Fitting a helical minibinder to urease accessory protein UreE

This site on UreE, an accessory protein of urease from Bacillaceae, posed a problem of mixed chemistry. Its strands and loops set hydrophobic side chains and exposed backbone among arginines, lysines and histidines, and a 71-residue helical binder had to accommodate them all.

The target sequence was: MIVEQIVTNIEKMGKEEIEKRHIEKVYLESTHLVKRIQRVTTDHGKEIGIRLKDPRDLVAGDVLHMDDKSLIIIDVLSDDLLVIQPRSLKEMGTIAHQLGNRHLPAQFEENDMLVQYDYLVEELLQGLQIPYKHEDRKVKQAFRHIGHSHE

The starting binder was: GGLTKDEIAFELADAIDENDDDFYRAFEDAFYDSDDAYEFLDALEDLVREFNYYDPRFYRDLRRFIREVRQ

All structures and binding outcomes were estimated by computation, and none was measured. Each mutant was made from the best design so far, the template, and compared with it.

We begin with Phe58Leu, in the binder's fourth helix, where the phenylalanine had no steady contact with UreE. The mutant was predicted to preserve affinity, and the template stayed. Leucine made no steady contact either. Elsewhere, binder Asp29 lost its salt bridge to target Arg36 and binder Tyr32 its packing against Lys53, apparently at little cost.

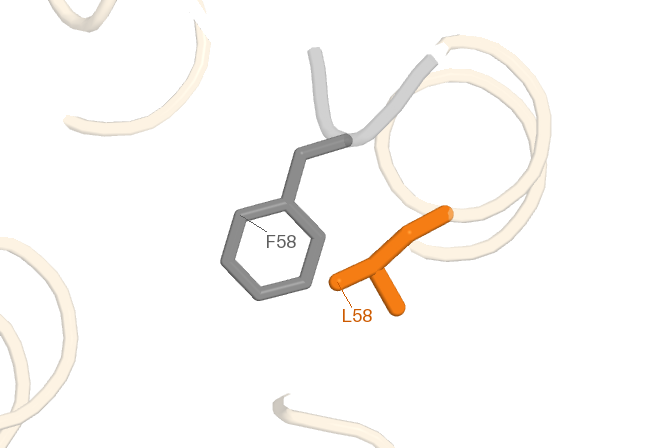
Phe58Leu, with the old side chain gray and the new one orange; target residues, blue in these close-ups, are too distant to be drawn here. Throughout, dashed lines are the polar contacts of just the one model drawn; some don't hold up in repeat predictions, and the text doesn't count them.

Asp6Tyr and Tyr32Val came together. Asp6, in the first helix, had formed a salt bridge with target Arg51. Tyr32, in the second, had lain against target Leu52 and Lys53 and hydrogen-bonded to the Leu52 backbone. The pair was predicted to be highly unfavorable for binding and was dropped. No reliable bound structure emerged. Losing either the charge or the tyrosine's reach could have been responsible.

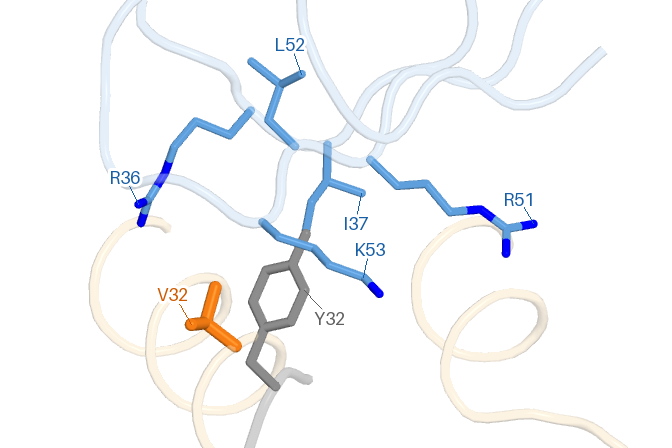
Tyr32Val beside target Arg36, Ile37, Arg51, Leu52 and Lys53.

Tyr24Phe removed a hydroxyl from the second helix, where tyrosine had packed against target Lys35 and hydrogen-bonded to the Ile37 backbone. Under this substitution the modelled interface became neither stronger nor weaker, so the template stood. Phenylalanine kept the Lys35 packing without the hydrogen bond, suggesting that the hydroxyl contributed little here.

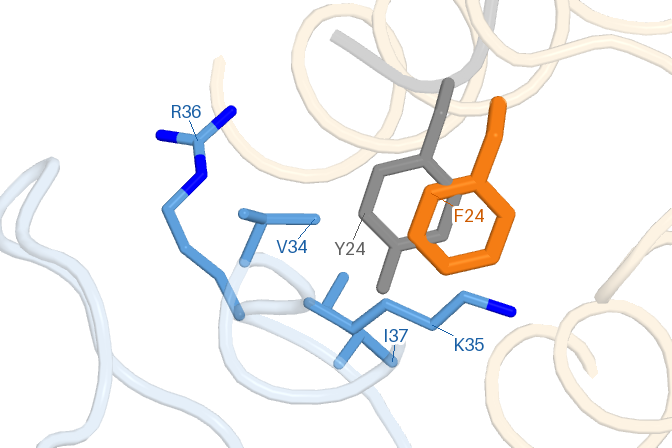
Tyr24Phe beside target Val34, Lys35, Arg36 and Ile37.

Asp6Asn and Asp29Lys replaced binder residues that had formed salt bridges with target Arg51 and Arg36, respectively. Together they were expected to weaken the complex, and were not kept. The binder's placement became uncertain. Neutralizing one acid and reversing another plausibly made it less attractive to this basic surface.

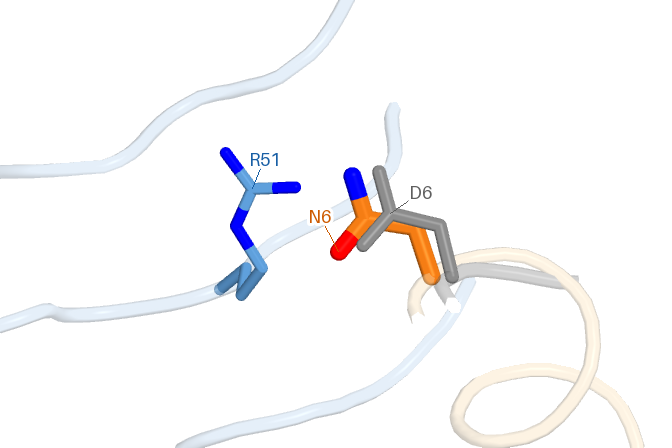
Asp6Asn beside target Arg51.

Phe10Gln was paired with Tyr32Asp. Phe10, in the first helix, had covered target Ile2, Ile37, Gln38, Arg39, Gly49 and Ile50, while Tyr32 had held the Leu52 loop. It seemed from the prediction that the pair was very unfavorable to binding, and it was discarded. No convincing arrangement was found, perhaps because smaller polar groups could not replace the rings' packing.

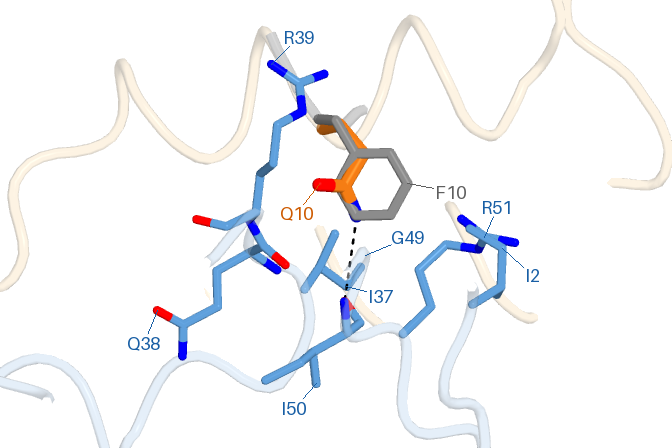
Phe10Gln among target Ile2, Ile37, Gln38, Arg39, Gly49, Ile50 and Arg51.

Let's talk about Asp6Glu with Phe10Arg, which lengthened the acid that had paired with target Arg51 and replaced the ring that had covered the strands around Ile37. In the model this hurt binding badly, and the template remained. The geometry was unresolved. An arginine between target Arg39 and Arg51 would probably be repelled, though the longer acid may also have fitted poorly.

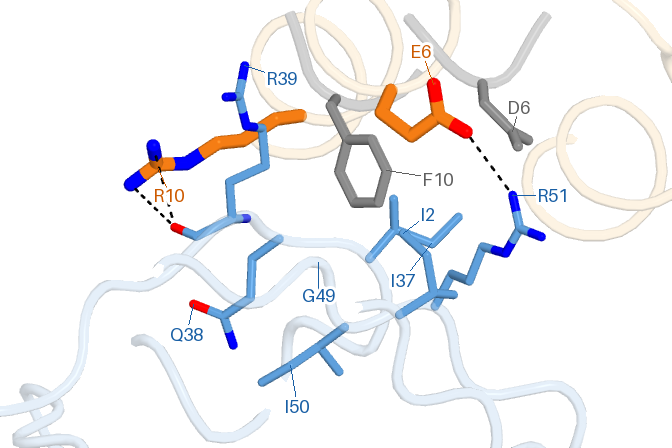
Phe10Arg and Asp6Glu with target Ile2, Ile37, Arg39, Gly49, Arg51 and neighbors.

Asp6Tyr was next combined with Glu28Gln. Asp6 had paired with target Arg51. Glu28, in the second helix, had packed against target Arg36 and Ile37 and engaged Arg36 through both a salt bridge and a backbone hydrogen bond. The mutant was classed as lowering predicted affinity and was set aside. It gave no dependable structure. Glutamine can hydrogen-bond but lacks charge, so both substitutions gave up an ion pair, a likely cost.

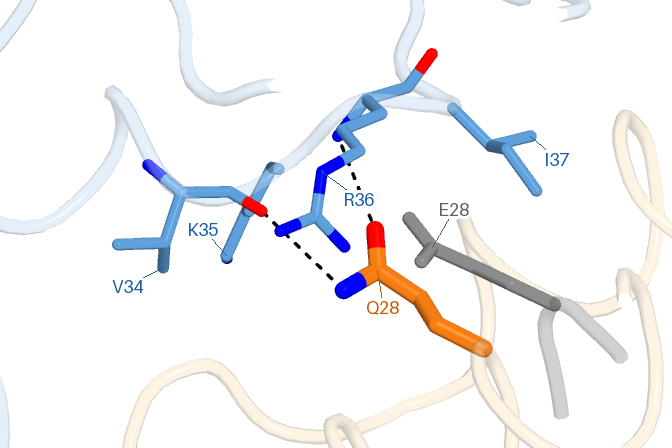
Glu28Gln beside target Val34, Lys35, Arg36 and Ile37.

Phe10Leu and Asp14Asn altered the first helix, where Phe10 had covered the strands around target Ile37 and Asp14 had formed a salt bridge with Arg39. The pair was predicted to be favorable for binding and became the template. Leu10 packed against target Ile2, Ile37, Gln38 and Gly49, while Asn14 rested on Arg39 and hydrogen-bonded to its backbone. Binder Asp6 also gained packing on Ile2, and Glu18 a hydrogen bond to target His32. A smaller hydrophobe may have let the helix settle differently, or the amide may have suited the strand, but their effects were not separated.

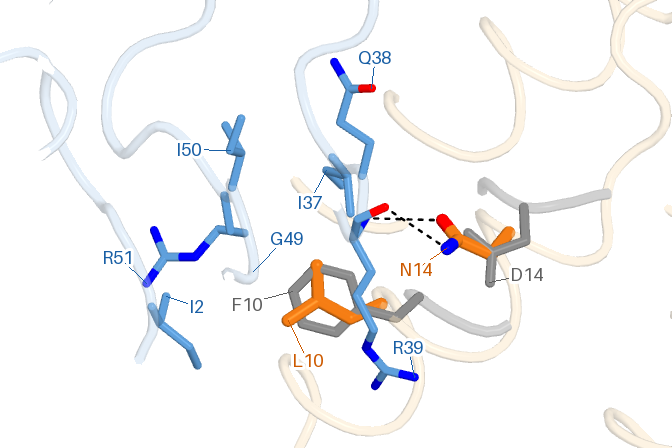
Phe10Leu and Asp14Asn with target Ile2, Ile37, Gln38, Arg39, Gly49 and neighbors.

Ala13Met was made with Tyr24Phe. Ala13, in the first helix, had sat against target Ile37, and Tyr24 had touched Lys35 and the Ile37 backbone. With these substitutions the computed interface became much weaker, and neither was kept. No bound position could be trusted. Since Tyr24Phe alone had been neutral, crowding by methionine was the likelier cause, although that test had used the earlier template.

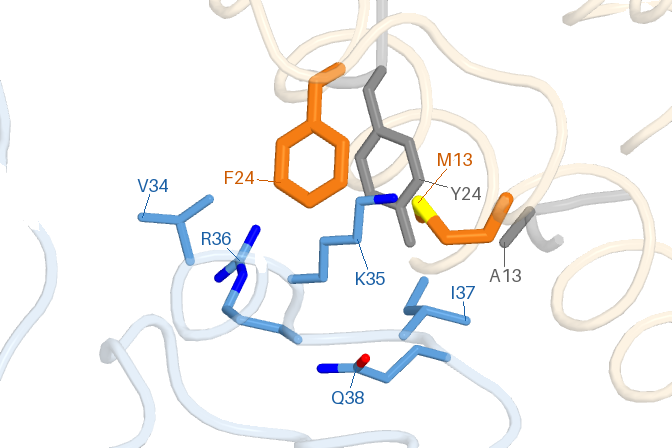
Tyr24Phe and Ala13Met beside target Val34, Lys35, Arg36, Ile37 and Gln38.

Ala9Tyr accompanied Tyr32Leu. Ala9, in the first helix, had only grazed target Ile37, while Tyr32 in this template had packed against Ile37 and Pro55 and bonded to the Leu52 backbone. The pair was expected to weaken the complex greatly and was dropped. The model offered no clear docking. Tyrosine may have been too bulky at position 9, and leucine lacked the ring and hydroxyl at 32.

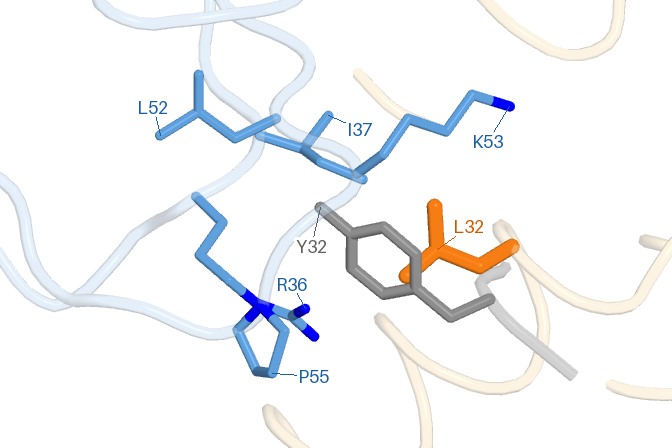
Tyr32Leu beside target Arg36, Ile37, Leu52, Lys53 and Pro55.

Asn14Gln and Glu28Lys changed the binder's amide on the target Arg39 backbone and its acid on Arg36. These appeared, by prediction, strongly unfavorable to binding, and the template held. The complex was poorly defined. Lysine facing arginine suggested repulsion, and the longer amide might also have missed its backbone partner.

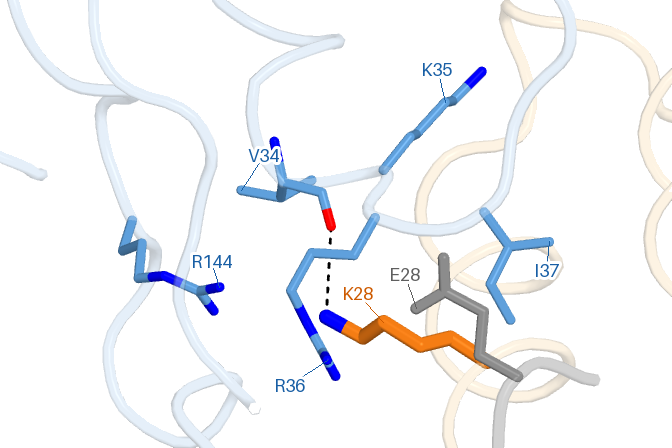
Glu28Lys with target Val34, Lys35, Arg36, Ile37 and Arg144.

Consider Glu28Gln with Tyr32Phe, where the old residues had engaged target Arg36 and the Leu52 loop, respectively. They hurt predicted binding severely and were discarded. Again there was no credible structure. Both substitutions nearly conserved shape, which pointed to the missing charge, the missing hydroxyl, or both.

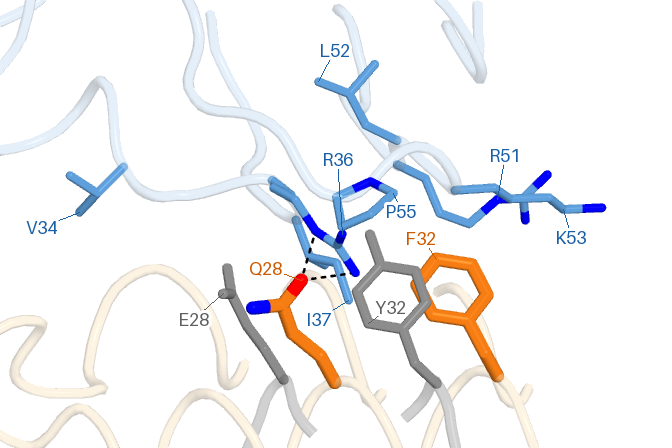
Tyr32Phe and Glu28Gln with target Arg36, Ile37, Leu52, Lys53, Pro55 and neighbors.

Asp17Phe changed a first-helix residue that had made no steady contact with UreE. The mutant was rated as enhancing predicted affinity and became the template. The ring packed against target His32 and Lys35, probably adding buried surface along the histidine and the lysine's hydrocarbon stem. Binder Asn14 gained a hydrogen bond to Lys35 and Phe27 met Ile37, while Asn14's packing on Arg39 and Glu18's bond to His32 disappeared.

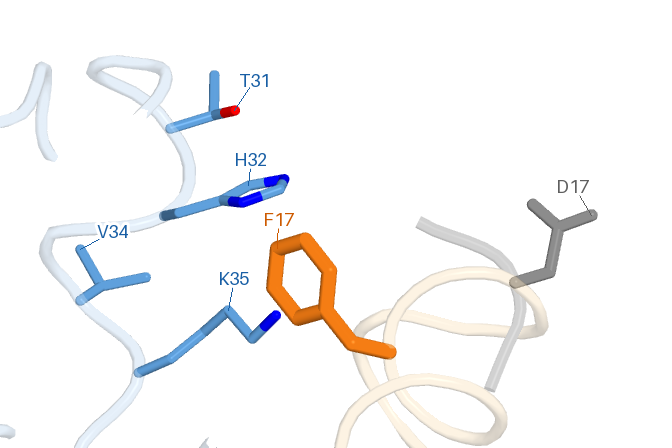
Asp17Phe beside target Thr31, His32, Val34 and Lys35, with the old binder laid onto the new pose.

Glu11Lys was joined to Tyr32Phe. Glu11, in the first helix, had formed a salt bridge with target Arg39, and Tyr32 had touched Pro55 and bonded to the Leu52 backbone. The pair was computed to be very unfavorable for binding and was not retained. Lys11 hardly reached Arg39. Phe32 packed against Arg36, Ile37, Arg51, Leu52 and Lys53 but made no hydrogen bond. Broad packing apparently could not make up for the lost polar interactions.

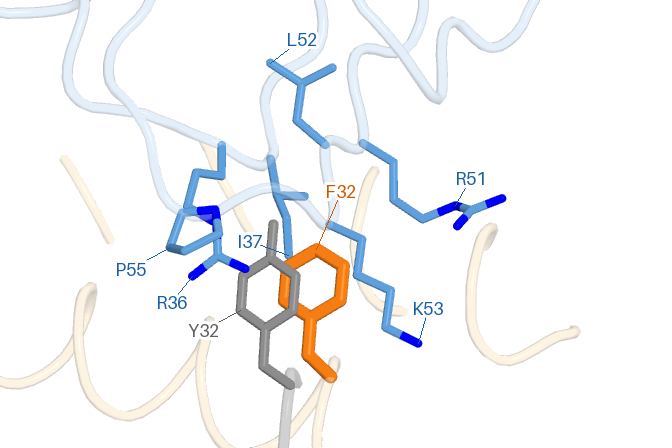
Tyr32Phe among target Arg36, Ile37, Arg51, Leu52, Lys53 and Pro55.

Gly1Ser, at the binder's terminus, came with Asp21Arg, in the second helix. Neither old residue had touched UreE steadily. Under these substitutions the predicted interface became stronger, and both entered the template. Ser1 stayed clear of the target, Arg21 packed against target His145, and binder Phe27 lost touch with Ile37. The arginine's reach was the more plausible explanation, though it was never tested alone.

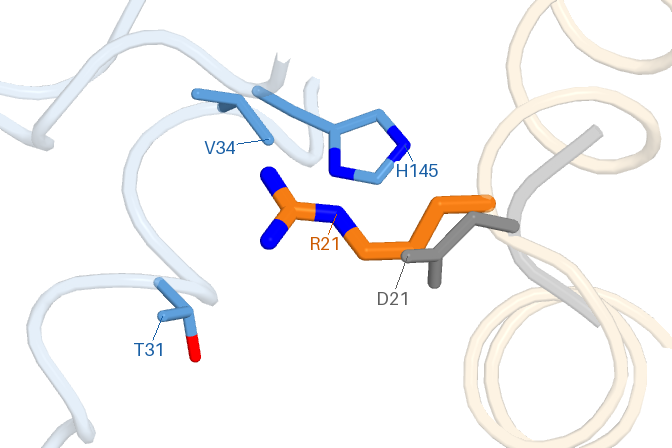
Asp21Arg beside target Thr31, Val34 and His145.

Ala15Thr and Asp46Ala, in the first and third helices, replaced residues without steady target contacts. They were expected to leave the complex about unchanged, and the template stayed. The new residues also remained off the interface, which probably explained the indifference.

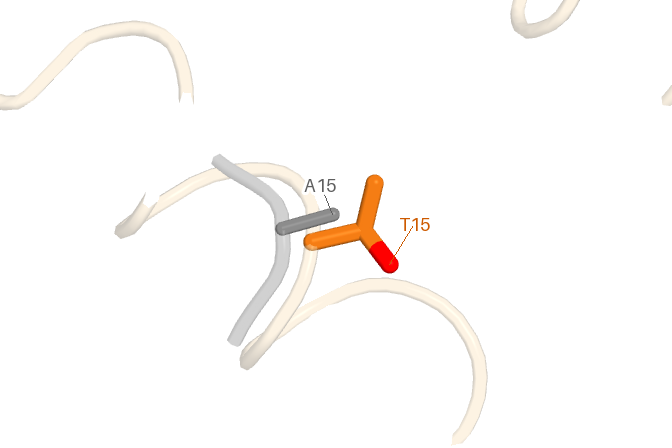
Ala15Thr, with no target residue near enough to be drawn.

Glu11Val and Glu18Val removed acids from the first helix. Glu11 had paired with target Arg39, whereas Glu18 had only brushed His32. The modelled effect seemed strongly unfavorable to binding, and the pair was dropped. Val11 scarcely met Arg39, and Val18 made no steady contact. The lost salt bridge was the likely cause, as it may have been with Glu11Lys, although valine's low helix propensity could have contributed.

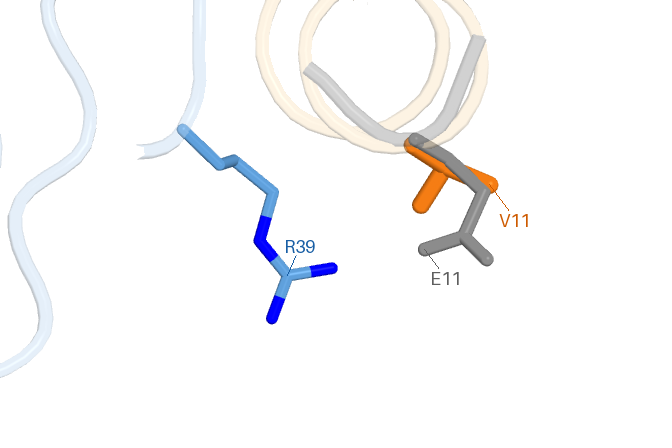
Glu11Val beside target Arg39.

Now take Leu10Phe with Glu28Lys. Leu10 had packed against target Ile2, Gln38 and Gly49, and Glu28 had gripped Arg36. This combination hurt predicted binding greatly and was not adopted. Phe10 spread across the strands from Ile37 to Arg51. Lys28 still packed against Arg36 and Ile37, but lost the salt bridge and hydrogen bond and put like charges together. Binder Asn14 also lost its bond to the Arg39 backbone, and Phe17 its packing on His32. Repulsion probably mattered, though the larger ring may also have shifted the first helix.

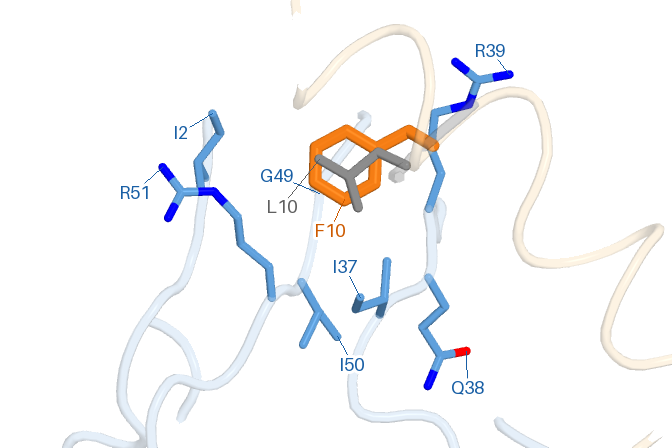
Leu10Phe among target Ile2, Ile37, Gln38, Arg39, Gly49, Ile50 and Arg51.

The best design carried Gly1Ser, Phe10Leu, Asp14Asn, Asp17Phe and Asp21Arg. It had a confidently modelled interface and was predicted to bind far better than the start.

Its sequence was: SGLTKDEIALELANAIFENDRDFYRAFEDAFYDSDDAYEFLDALEDLVREFNYYDPRFYRDLRRFIREVRQ

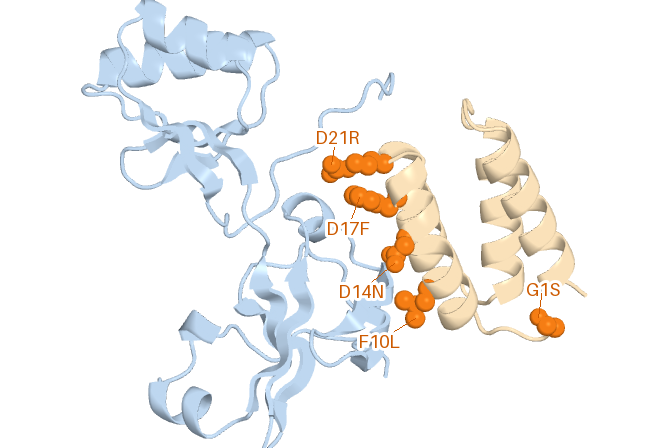
The final complex, with the target pale blue, the binder pale orange and the side chains that differ from the start as orange spheres.

What, then, did this target want? The predictions favored binder acids facing its arginines: Asp6 at Arg51, Glu11 at Arg39 and Glu28 at Arg36. They favored Tyr32 against the Leu52 loop, with both ring and hydroxyl. Every mutant altering these positions fared worse, although each carried a second substitution. Not every acid was needed, since Asn14 served as a neutral partner for the Arg39 backbone.

Between the charges, the models favored compact hydrophobic packing: Leu10 against target Ile2 and Gly49, and small Ala13 against Ile37, which binder Phe31 also covered. A ring at 24 lay along target Lys35, with its hydroxyl apparently optional. At the edge, Phe17 reached target His32 and Lys35, and Arg21 reached His145. The predictions argued against positive charge facing the target's arginines, polar residues at position 10 and, more tentatively, added bulk at positions 9 and 13.